Engineer: The target is the flagellar protein FliJ from Rhodospirillales: MSGLDQLLRLQKWNLDEKRRQAADLEGLIQRLQGDVARLDAEVAREIEAARNDLQAARVLPPYRAVMASRRERLEQSIADVTIELDRVREEIAETFSDIKKTEQAIQLRQERRRQELARREQIVADEMGLEQHRRNRGKMDS

The starting minibinder is: MSSSSSASKDEIAELRKQYASLRASISNTNSSDGGGDDDSEENAAEVIRKAAQLRKLQKKLERLLMAQ

Analyst: Every structure and every effect on binding discussed here is computed, not measured.

Engineer: The first candidate is Glu41Ile, in the binder's second helix. Glu41 lies against the target's Arg73 and Leu74, forming a salt bridge with the arginine. Is predicted binding diminished?

Analyst: No, it is predicted to be enhanced, and this becomes the current lead. Ile41 gives up the salt bridge but still meets both residues, and binder Asp37 now reaches target Arg70. A hydrophobic side chain probably suits the patch formed by the leucine and the arginine's carbon stem.

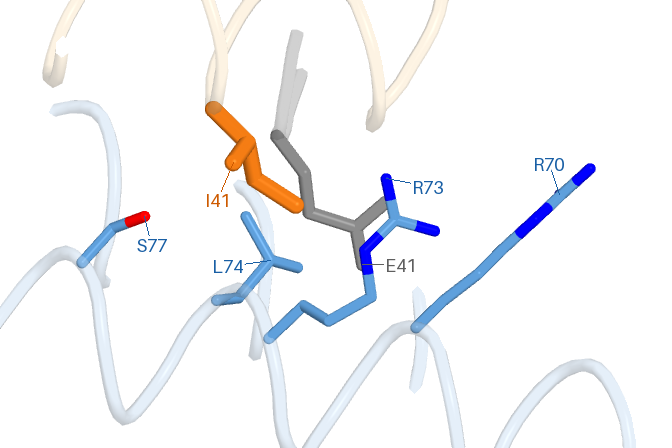
Glu41Ile beside target Arg70, Arg73, Leu74 and Ser77, with the old side chain gray, the new one orange and target residues blue. The close-ups each come from a single predicted structure, whose polar contacts are dashed; the text counts only contacts that most of the models share.

Engineer: Ala44Pro/Arg55Tyr/Glu62Arg alters the same helix. Ala44 touches target Leu28, Arg55 pairs with target Glu84 and Glu91, and Glu62 rests on target Leu10. If built, would it beat the current lead?

Analyst: Probably not; it is predicted to fall far short, with no reliable binding arrangement. Proline may disrupt the helix, and tyrosine cannot form salt bridges, but the three effects cannot be separated.

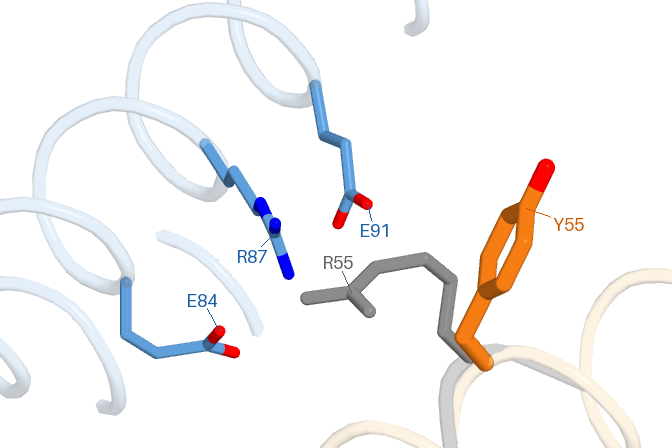
Arg55Tyr, overlaid on the earlier design's pose, near target Glu84, Arg87 and Glu91.

Engineer: Asp33, in the binder's loop, only grazes target Arg31. Does Asp33Lys make the binder stickier?

Analyst: No, about equally sticky in the prediction, so Asp33 stays. The lysine finds no lasting contact, suggesting that the charge here matters little.

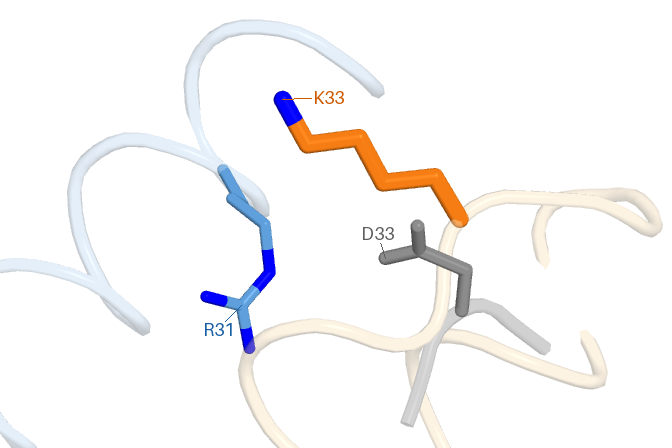
Asp33Lys near target Arg31.

Engineer: What happens to binding if Asp33Ile makes that marginal contact hydrophobic?

Analyst: It is expected to stay put. Isoleucine also just brushes target Arg31, probably burying too little surface to help. The current lead stands.

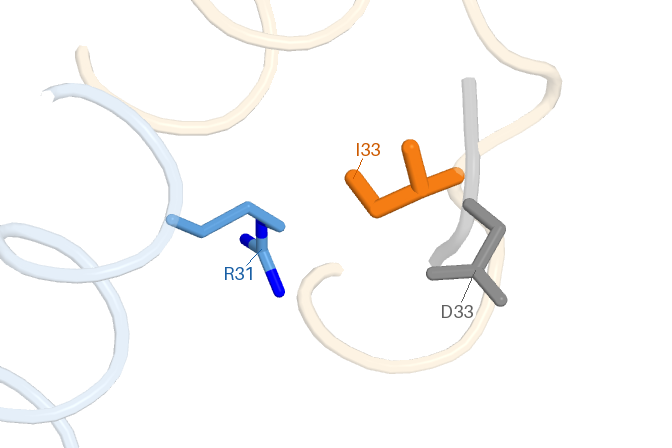
Asp33Ile near target Arg31.

Engineer: Arg55Ser shortens the binder arginine that bridges target Glu84 and Glu91 and sits near target Arg87. Is binding diminished?

Analyst: No, predicted binding is undiminished, though no better, so Arg55 remains. Serine only skims target Arg87 and Glu91. Relief from repulsion by Arg87 may offset the lost salt bridges.

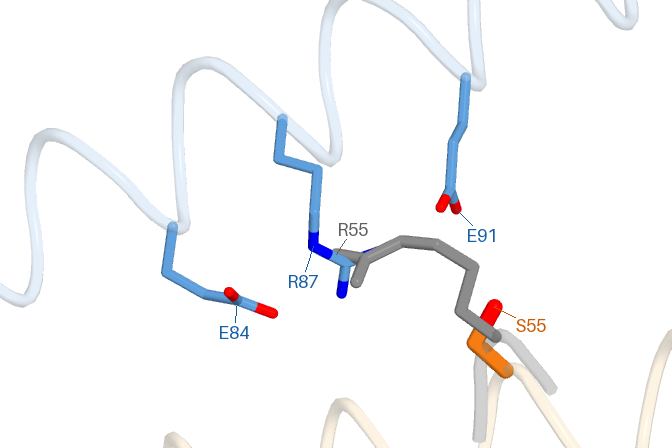
Arg55Ser with target Glu84, Arg87 and Glu91.

Engineer: Leu54, in the binder's second helix, leans on target Gln21. Would Leu54His outdo the current lead?

Analyst: Probably not; they are predicted to be even, and Leu54 stays. Histidine hydrogen-bonds to Gln21. Binder Tyr19 and Asn30 gain hydrogen bonds to target Asn14 and Asp24, while binder Asp37 leaves target Arg70. Extra hydrogen bonds may merely replace bonds to water.

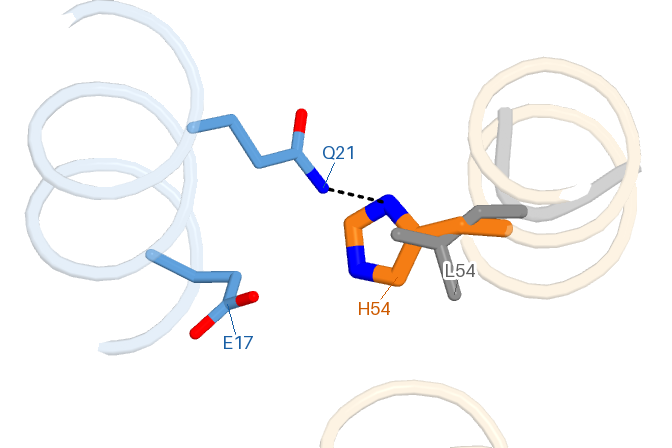
Leu54His with target Glu17 and Gln21.

Engineer: Does Asp33Ala, trimming the loop residue that skims target Arg31, make the binder stickier?

Analyst: No, about equally sticky as modelled, so it is not kept. Alanine has no stable partner, and binder Asp37 slips off target Arg70. Position 33 appears indifferent to charge and size.

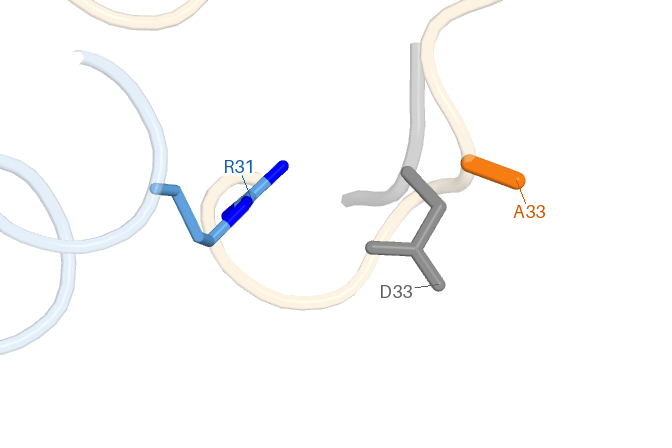
Asp33Ala near target Arg31.

Engineer: In the binder's second helix, Ala52 has no consistent contact and Met66 lies on target Leu7. What happens to binding with Ala52Arg/Met66Lys?

Analyst: It is predicted to rise sharply, making this the current lead. Arg52 lies along target Glu84 and forms a salt bridge with it, despite nearby target Arg87, while Lys66 keeps the Leu7 contact. Binder Arg23, Ile48 and Arg55 gain contacts with target Asp24, Glu84 and Val88, respectively. Reaching Glu84 is a plausible cause, but neither mutation appears alone.

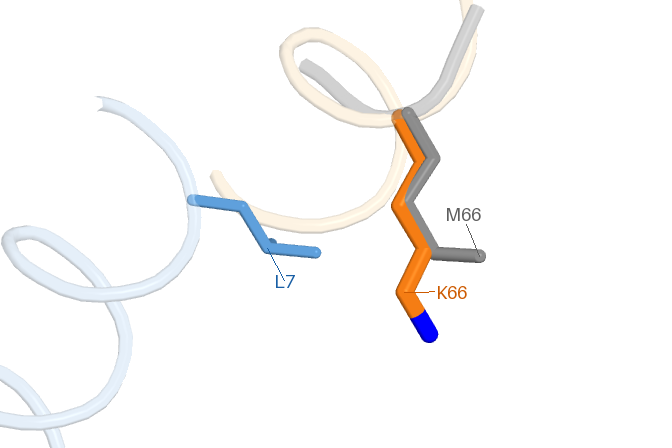
Met66Lys against target Leu7.

Engineer: Asn30, in the binder's first helix, now makes only glancing contact with target Asp24 and Arg31. Is binding diminished with Asn30Leu?

Analyst: No, it is enhanced in the prediction, and this takes over as the current lead. Leu30 settles against target Asp24 and Leu28, and its backbone hydrogen-bonds to Arg31. Binder Arg23 loses its bridge to Asp24, while binder Glu62 reaches target Leu7. Covering Leu28 with a nonpolar side chain probably explains the gain.

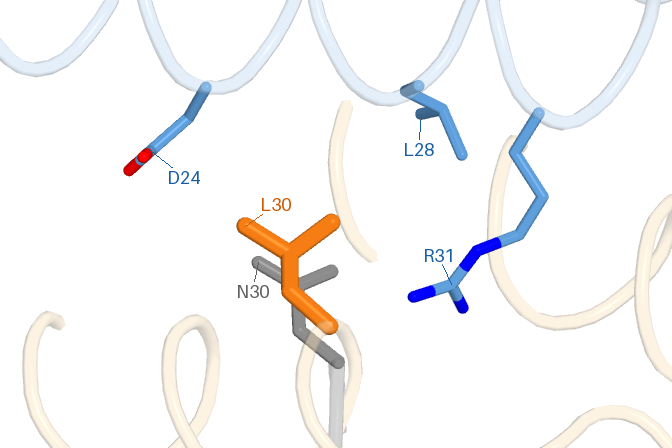
Asn30Leu with target Asp24, Leu28 and Arg31.

Engineer: Take Arg16Phe/Glu46Gln/Arg52Lys. Arg16, in the binder's first helix, brushes target Leu10 and Trp13. Glu46 has no regular partner, and Arg52 pairs with target Glu84. Would this beat the current lead?

Analyst: Probably not; the prediction has them even, so none is adopted here. Phe16 rests on Trp13, Gln46 stays uninvolved, and Lys52 touches Glu84 without the salt bridge. A gain and a loss may cancel, or neither may matter much.

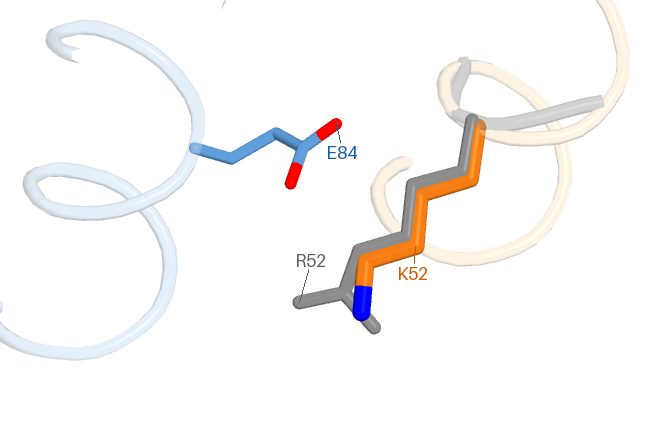
Arg52Lys beside target Glu84.

Engineer: Gln68, at the binder's C-terminus, hardly meets target Gln6. Does Gln68Arg make the binder stickier?

Analyst: No, it is computed to be about equally sticky, so Gln68 stays. Arginine makes the same faint contact, probably because the chain end is too peripheral.

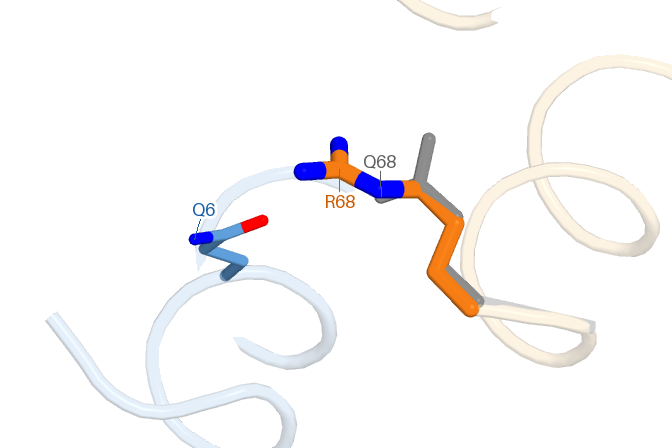
Gln68Arg near target Gln6.

Engineer: What happens to binding with Arg16Phe/Gly34Pro/Leu65Val? Arg16 grazes target Leu10 and Trp13, Gly34 in the loop has no stable contact, and Leu65 in the second helix covers target Gln6, Leu7 and Leu10.

Analyst: It is expected to go up, and all three enter the current lead. Phe16 meets Trp13, which binder Leu61 now leaves. Pro34 skims target Arg31, and Val65 keeps the leucine's partners. Nonpolar contact with tryptophan or a stiffer loop could help, but no mutation is isolated, and Phe16 brought no net gain in its earlier combination.

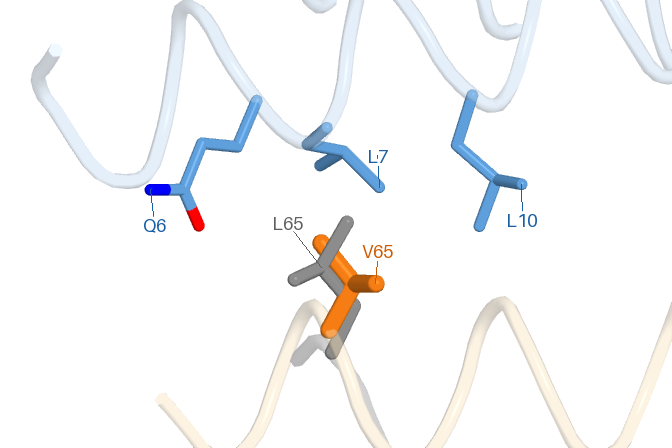
Leu65Val with target Gln6, Leu7 and Leu10.

Engineer: Phe16Leu removes the binder's aromatic ring from target Trp13. Is binding diminished?

Analyst: No, it is predicted to hold level, so Phe16 is retained. Leu16 also lies on Trp13, and binder Leu61 regains that contact. The site apparently does not require a ring.

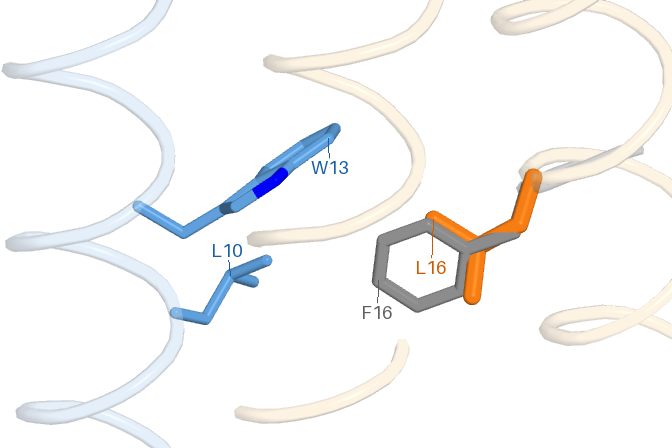
Phe16Leu with target Leu10 and Trp13.

Engineer: Lys59, in the binder's second helix, scarcely reaches target Glu91. Would Lys59Arg surpass the current lead?

Analyst: Probably not; they are predicted to tie, and Lys59 stays. Arginine does form a salt bridge with Glu91, but binder Arg55 already pairs with that glutamate, so another partner may add little.

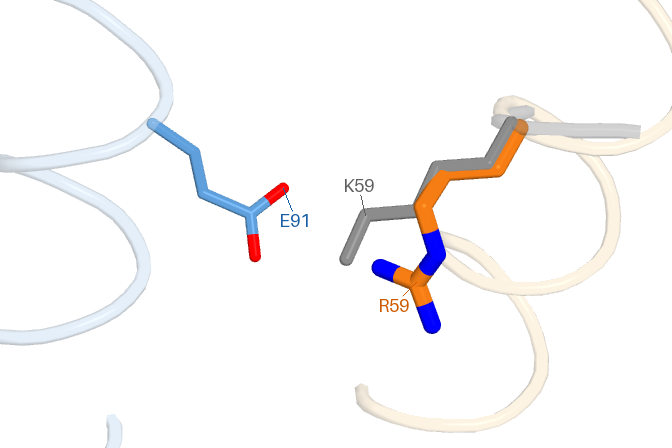
Lys59Arg beside target Glu91.

Engineer: Binder Leu30 contacts target Asp24, Leu28 and Arg31, while binder Arg55 bridges target Glu84 and Glu91 and touches Val88. Does Leu30Gln/Arg55Met make the binder stickier?

Analyst: No, less sticky in the prediction, so it is dropped. Gln30 loses Leu28 and only brushes Asp24 and Arg31. Met55 keeps Val88 but neither salt bridge. Since serine was tolerated at 55 in an earlier lead, I suspect position 30, though this pair cannot prove it.

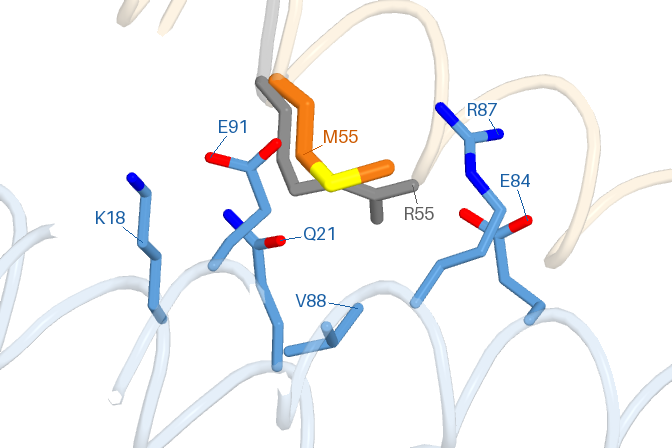
Arg55Met with target residues including Glu84, Arg87, Val88 and Glu91.

Engineer: What happens to binding with Leu30His/Ile48His? Leu30 covers target Asp24 and Leu28, and Ile48, in the binder's second helix, sits against target Asp80, Val81 and Glu84.

Analyst: It is predicted to fall steeply, with no trustworthy placement on the target, so the current lead stands. Polar rings probably fit poorly over Leu28 and Val81, though either mutation could be responsible.

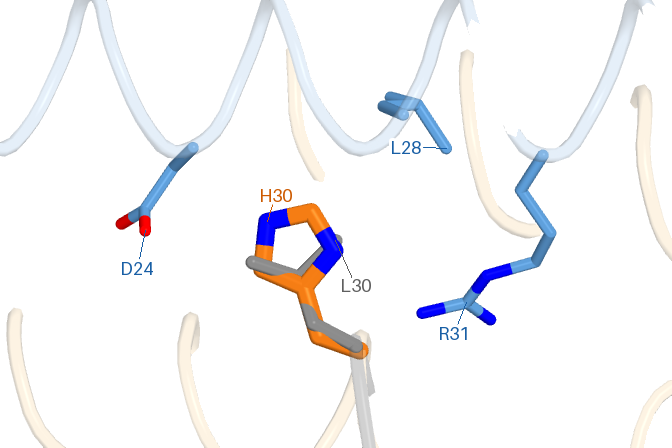
Leu30His, overlaid on the earlier design's pose, near target Asp24, Leu28 and Arg31.

Engineer: Which design is best overall?

Analyst: The one carrying Arg16Phe/Asn30Leu/Gly34Pro/Glu41Ile/Ala52Arg/Leu65Val/Met66Lys, predicted to bind far better than the start: MSSSSSASKDEIAELFKQYASLRASISNTLSSDPGGDDDSIENAAEVIRKARQLRKLQKKLERLVKAQ

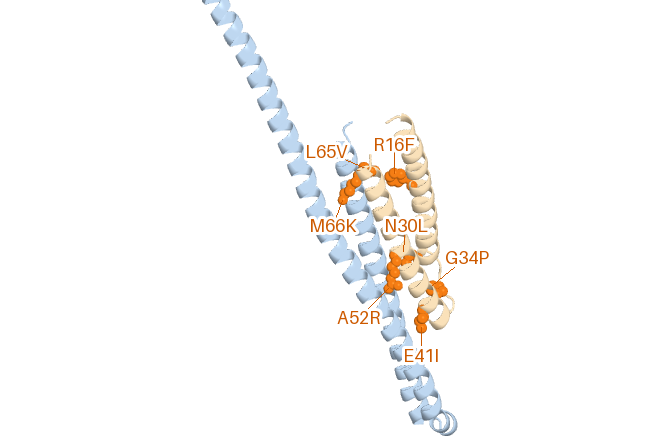
The final complex, with the target pale blue, the binder pale orange and side chains that differ from the start as orange spheres.

Engineer: What does this target want from a binder?

Analyst: The predictions favor nonpolar cover for the hydrophobic patches on its helices. The clearest cases are binder Leu30 on target Leu28 and binder Ile41 on target Arg73 and Leu74. Binder Ile48 covers target Val81, Phe or Leu at binder position 16 meets target Trp13, and binder Val65 covers target Leu7 and Leu10.

Around these, the favored design sets binder Arg52 and Arg55 against target Glu84 and Glu91, and binder Asp37 and Asp38 against target Arg70 and Arg73, although individual salt bridges often seem dispensable. Binder Tyr19 and Gln58 supply hydrogen bonds around target Asn14, Glu17 and Gln21. Mutations at binder positions 33, 54, 59 and 68 make little predicted difference. The predictions caution against polar side chains at 30 and 48 and proline at 44, though that evidence comes largely from combined mutations.